Q: The target is a (2Fe-2S)-binding protein from Rhizorhabdus dicambivorans: MLAADRQSHPMPGEIVPEQKFVPTISFTDVPSGKYVRHVVEGHDLLISRLRDDIYVVENLCSHQRQPLARGRIVGGSIACPVHGGMFDLRTGCAVKFPASRPIRIYASRVVDGIVEVDVGGA

The starting design is a 69-residue minibinder: QPPIRLTPEDQRAAGRALRRLERGWEENGFTREQFVRFVREVMRGLSPAVRAVIRQMARFMARQAFGDQ

Backbone model:
Amino acid sequence: MLAADRQSHPMPGEIVPEQKFVPTISFTDVPSGKYVRHVVEGHDLLISRLRDDIYVVENLCSHQRQPLARGRIVGGSIACPVHGGMFDLRTGCAVKFPASRPIRIYASRVVDGIVEVDVGGA
Amino acid sequence: QPPIRLTPEDQRAAGRALRRLERGWEENGFTREQFVRFVREVMRGLSPAVRAVIRQMARFMARQAFGDQ
């Protein structure tokens, strides 16, 4: 299982912010196929669960800076409730117009049943 | 479509690389060929999983700006 992530490579000249994993909510507070909005240390987050995997994105549609909360999850993407542009919850990529730019993703992990989110450098 | 869950380190690297991709796009009036070269530079040194994320976004941007191949 060592082959999938061969090396951690920051870009040449890039400053890599230090990690800061902070606890948020219990894994069981996020039903599969759903998400929960959570604010921690000034970060407005959508903590989503796709099967048993947690993905965390900012609660901000990149199109017109509208909240993504109340948007539907469709096929692993979230639809902005205002304009219907869609973003892949795993990657933050725009996947349906009028979304055109990515949204911020946050590294996450589950430790002892608690979702931890890396808010470092933000 | 990325086939596997990103590790936390890949998620961090993907976030940085996506911001670089977006910044370059906003600051330049790329032709298709210039954009392809730029995307290759963004992906340099990244893990296969992170490169897949960058390709996902770059393909979407190119389709919107330059049309289907």
């Amino acid at each position: 299982m060592l082959a999938a992530d061969r090396q951690s490579h920051p870009m040449p000249g890039e400053i890599v912010p230090e990690q800061k994993f902070v606890p948020t909510i219990s894994f069981t507070d996020v039903p599969s196929g759903k998400y929960v909005r959570h604010v921690v240390e000034g970060h407005d987050l959508l903590i989503s669960r796709l099967r048993d995997d947690i993905y965390v994105v900012e609660n901000l549609c990149s199109h017109q800076r509208q909240p993504l909360a109340r948007g539907r999850i469709v096929g692993g993407s979230i639809a902005c409730p205002v304009h219907g542009g869609m973003f892949d919850l795993r990657t933050g990529c725009a996947v349906k117009f009028p979304a055109s730019r990515p949204i911020r993703i946050y590294a996450s992990r589950v430790v002892d049943g608690i979702v931890e989110v890396d808010v470092g450098g933000a | 479509q990325p086939p596997i869950r990103l590790t936390p380190e890949d998620q961090r690297a993907a976030g940085r690389a996506l911001r670089r991709l977006e910044r370059g796009w906003e600051e330049n009036g790329f032709t298709r060929e210039q954009f392809v070269r730029f995307v290759r530079e963004v992906m340099r040194g990244l893990s296969p999983a992170v490169r897949a994320v960058i390709r996902q976004m770059a393909r979407f941007m190119a389709r919107q700006a330059f049309g289907d191949q």

How does it sit on the target?

A: All structures here, and all verdicts on whether an edit helps binding, are computed rather than measured. The binder mainly uses two helices. On helix 1, Q11 hydrogen-bonds to the backbone of target S108, R12 forms a salt bridge with target D118, L18 rests on target P102, and E22 and E26 pair with target R101. On helix 3, V53, Q56, M57 and F60 cover a target loop that includes T91, C93, A94 and V95.

Q: What does G15A do in the binder's helix 1?

A: Computed binding goes up, making this the running best. Both residues only graze target I105, though binder G45 and S47 gain hydrogen bonds to target H9 and S8. Alanine may help by steadying the helix.

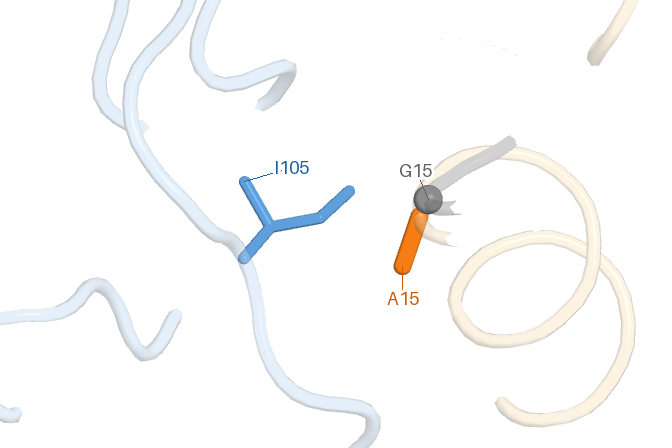
G15A beside target I105, with the old side chain gray, the new one orange and target residues blue. Throughout, dashed lines are the polar contacts of just the one model drawn; the text counts only contacts that most of the models share.

Q: What about adding Q11M/A14V/S47A?

A: It brings a large predicted loss, and no reliable pose emerges. The edits remove the side chains through which Q11 and loop residue S47 hydrogen-bond to target S108 and S8, and add bulk near target I105. No single edit can be blamed.

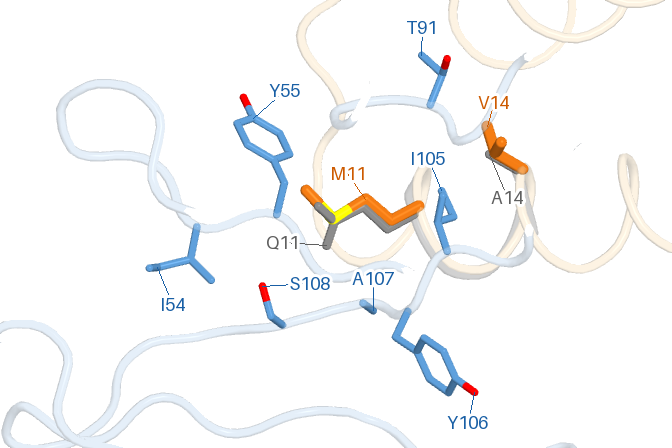
Q11M and A14V, with target residues including I105, A107 and S108.

Q: And M57Q, in helix 3?

A: Predicted affinity decreases sharply. Methionine lies against target C93, A94, R101 and P102, whereas the glutamine variant cannot be placed with confidence. In this background, a polar amide may not repay the cost of burial.

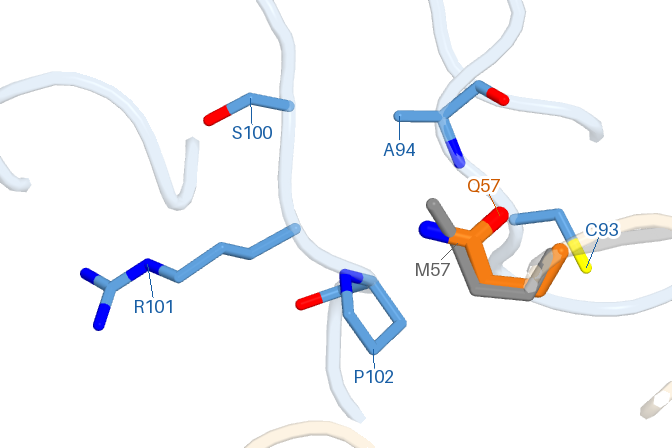
M57Q laid onto the earlier design's pose, near target C93, A94, R101 and P102.

Q: How does F60L fare on the same helix?

A: It scores far below the running best. The phenylalanine ring spans target A94, V95 and K96, and leucine yields no dependable pose, suggesting that this stretch needs a broad, flat partner.

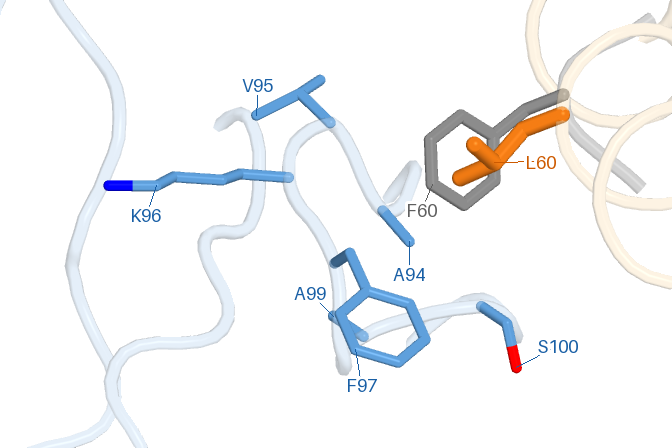
F60L with target A94, V95, K96 and their neighbours.

Q: What happens with E22S, in helix 1?

A: It gives a predicted gain and is carried forward. Glutamate touches target R101 and P102, while serine keeps only P102. Binder R19 picks up target A122, and binder R16 loses its salt bridge to target E14. These contacts do not clearly explain the gain.

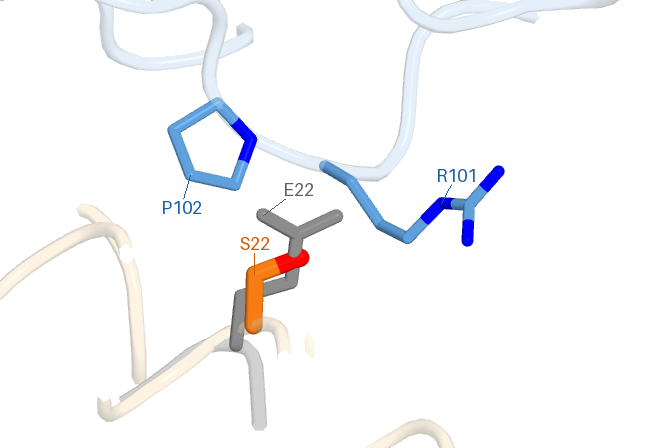
E22S beside target R101 and P102.

Q: What about Q11A/A15N/M57Q?

A: This variant is a better predicted binder and becomes the running best. The pose shifts. A11 sits on target I105, giving up the glutamine's contacts with A107 and S108. N15 lies against target R104 and hydrogen-bonds to the backbone of I105, a residue alanine simply touched. Q57 retains target C93 and P102 and bonds to the backbone of A94 and S100. Binder P8 also gains target Q19, F21 and A107.

M57Q alone was a large loss, so its companions may allow a pose that satisfies its amide. The credit belongs to the combination.

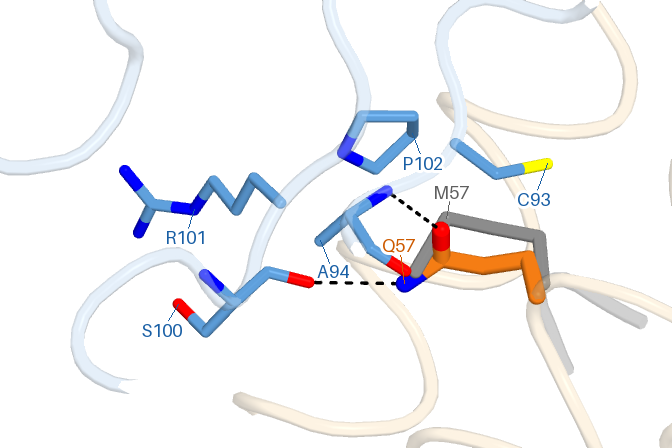
M57Q among target C93, A94, S100, R101 and P102.

Q: Does G29K, in a binder loop, change anything?

A: Computed binding stays about level, so it is not kept. Neither residue makes lasting contact with the target, although binder A11 gains target A107.

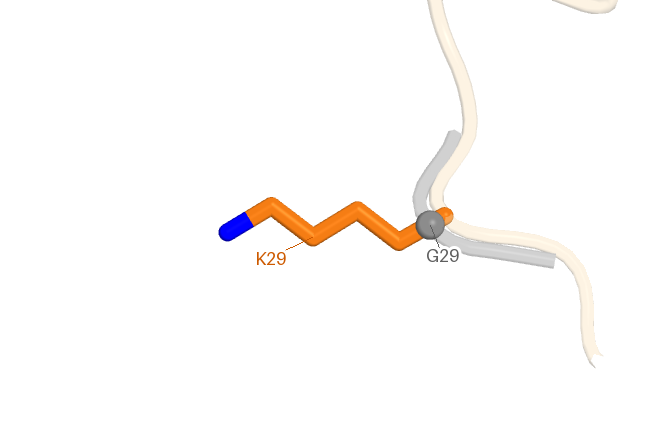
G29K, with no target residue close enough to draw.

Q: And E9D, early in helix 1?

A: Predicted affinity is essentially unchanged, and E9 stays. Glutamate has no stable partner in this pose and aspartate merely brushes target Q19, so little seems to depend on the acid's length.

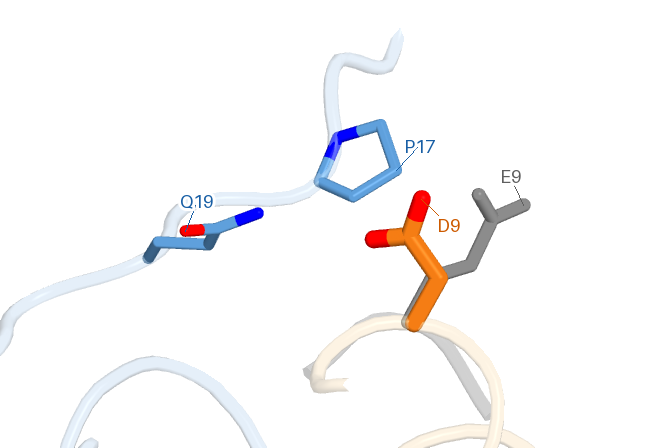
E9D near target P17 and Q19.

Q: What does F60I do?

A: Computed binding goes down steeply. Phenylalanine now covers target A94, V95, K96 and A99, but isoleucine reaches only V95. The pose shifts and binder Q57 loses its bond to target S100, so the ring probably helps position its neighbours too.

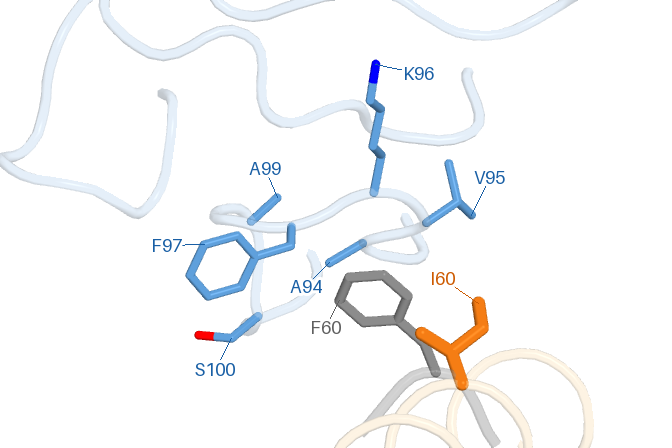
F60I with target residues including A94, V95, K96 and A99.

Q: How about P3Y/A11S/F60V?

A: It is a much poorer predicted binder, with a different pose. Loop position 3 loses its faint contacts with target D53, Y55 and R90. Position 11 leaves target I105 and skims F97, while position 60 moves to target R101 and P102. Losing the ring is a plausible cause, though it is not isolated here.

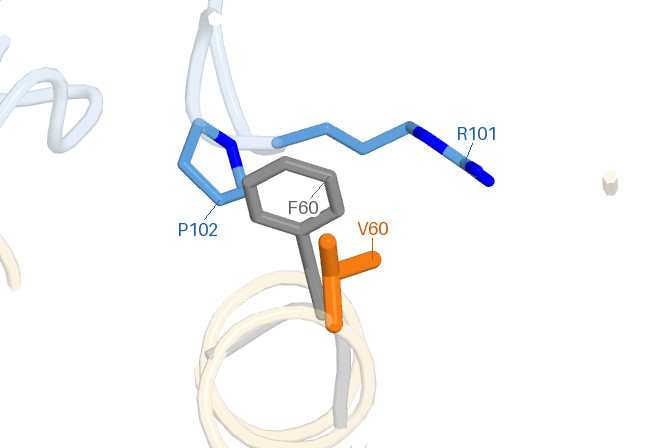
F60V near target R101 and P102, with the old binder laid onto the new pose.

Q: What comes of R12H, in helix 1?

A: It scores about even with the running best, which keeps R12. Both residues bond to the backbone of target E18 and touch G121. Histidine replaces the salt bridge to target D118 with a hydrogen bond and adds packing against E18 and G120, which may compensate.

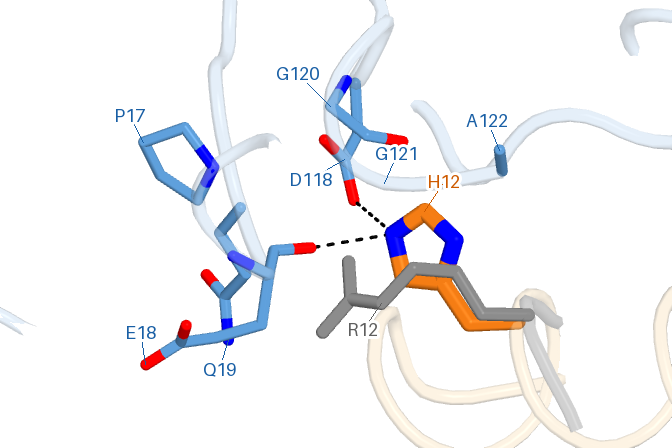
R12H with target residues including E18, D118, G120 and G121.

Q: And S22Y?

A: Predicted affinity decreases. Serine now only grazes target R101 and P102, whereas tyrosine presses against both and hydrogen-bonds to S100. However, binder E26 loses its salt bridge to target R101, perhaps costing more than the new contacts provide.

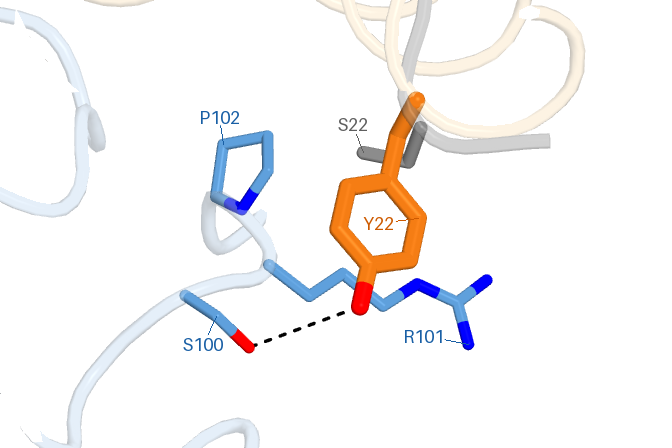
S22Y beside target S100, R101 and P102.

Q: What does N15D do?

A: The predicted loss is large, leaving no trustworthy pose. Asparagine's amide can donate a hydrogen bond to the backbone of target I105. Aspartate has a similar shape but cannot donate, which may outweigh any attraction to target R104.

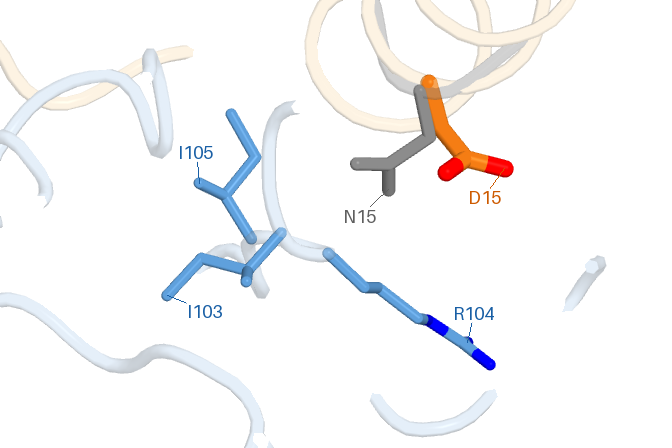
N15D laid onto the earlier design's pose, by target I103, R104 and I105.

Q: And N15G?

A: It scores far below the running best, with no convincing placement. Glycine has no side chain to meet target R104 or bond to I105, and it may loosen the helix. The starting design did dock with glycine here, so the shifted arrangement seems to rely more on this position.

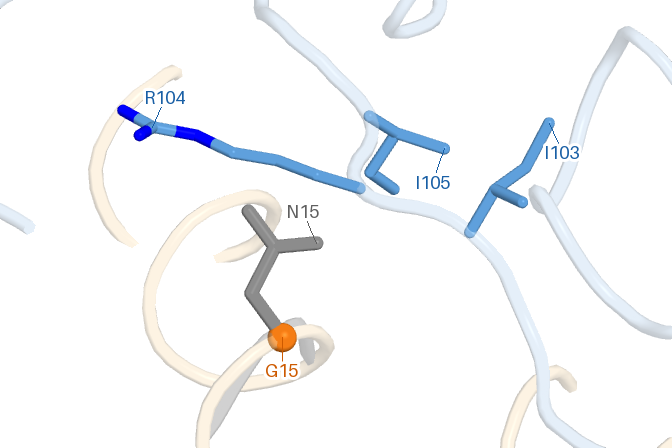
N15G laid onto the earlier design's pose, by target I103, R104 and I105.

Q: How does R16M fare, one residue along?

A: Computed binding holds steady, and the edit is not adopted. Arginine's slight contact with target A122 disappears, while binder E9 gains a hydrogen bond to target Q19. The charge appears dispensable.

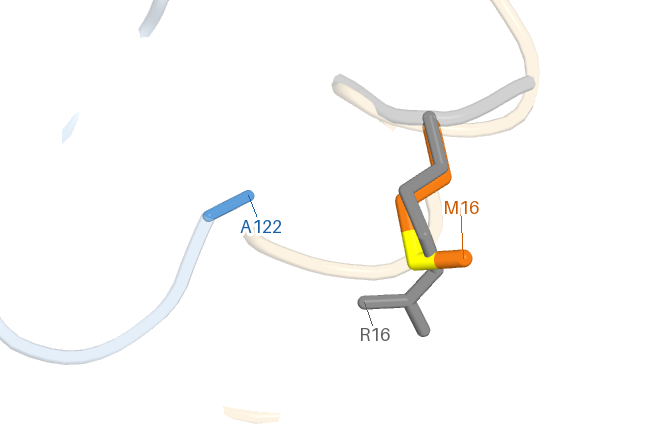
R16M near target A122.

Q: What about R5A, in the loop before helix 1?

A: That is a predicted loss. Arginine hydrogen-bonds to the backbone of target I54, whereas alanine just brushes Y55. The long donor probably tethers this end of the binder.

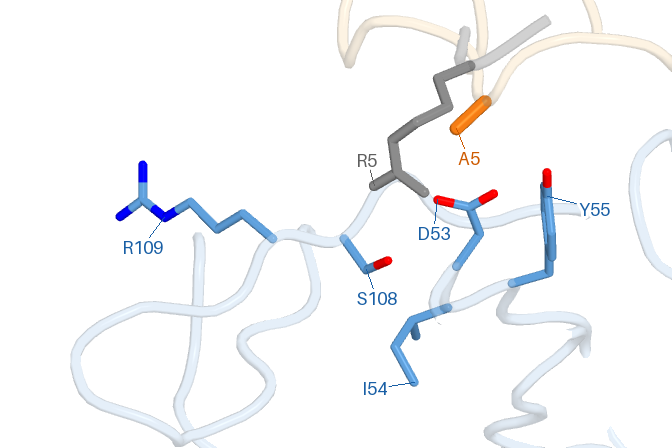
R5A with target residues including D53, I54 and Y55.

Q: And N15Y?

A: Predicted affinity decreases greatly, and the pose becomes uncertain. Tyrosine is probably too bulky to fit against target R104 and reproduce asparagine's bond to the I105 backbone.

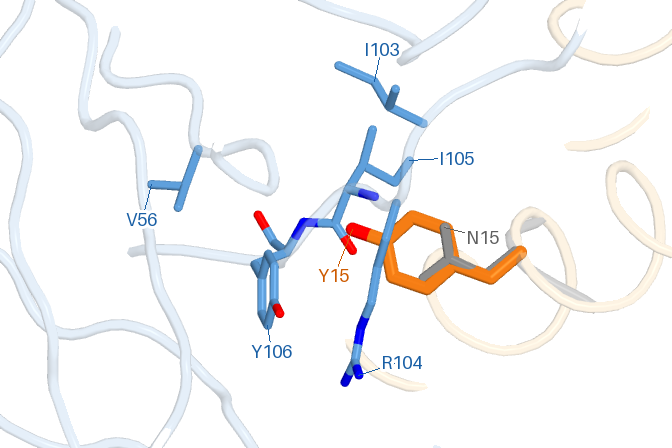
N15Y laid onto the earlier design's pose, near target R104, I105 and Y106.

Q: Which design is best overall?

A: It carries Q11A/G15N/E22S/M57Q relative to the start and is a far better predicted binder, with a confidently modelled interface: QPPIRLTPEDARAANRALRRLSRGWEENGFTREQFVRFVREVMRGLSPAVRAVIRQQARFMARQAFGDQ

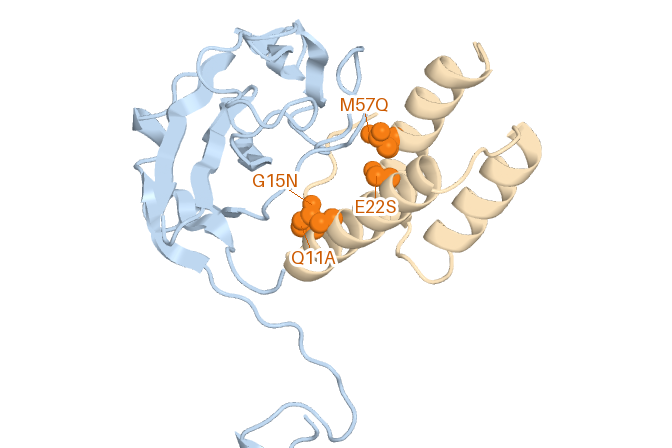
The whole final complex, with the target pale blue, the binder pale orange and side chains that differ from the start as orange spheres.

Q: What does this target want from a binder?

A: The predictions favor hydrogen bonds to its backbone, supported by packing against its loops. On the binder, that means asparagine at 15 for target I105, arginine at 5 for target I54, and glutamine at 57 for target A94 and S100, though that glutamine is favored only alongside A11 and N15. Phenylalanine at 60 covers the target's A94 to K96 stretch.

Around these, binder P8, A11, L18 and V53 supply nonpolar contact, Q56 bonds to target D88 and T91, and E26 pairs with target R101. Either arginine or histidine at 12 serves target D118. Small serine is preferred at 22, while positions 9, 16 and 29 tolerate the edits tried.

The predictions argue against branched aliphatic residues at 60, aspartate, glycine or tyrosine at 15, tyrosine at 22, and alanine at 5.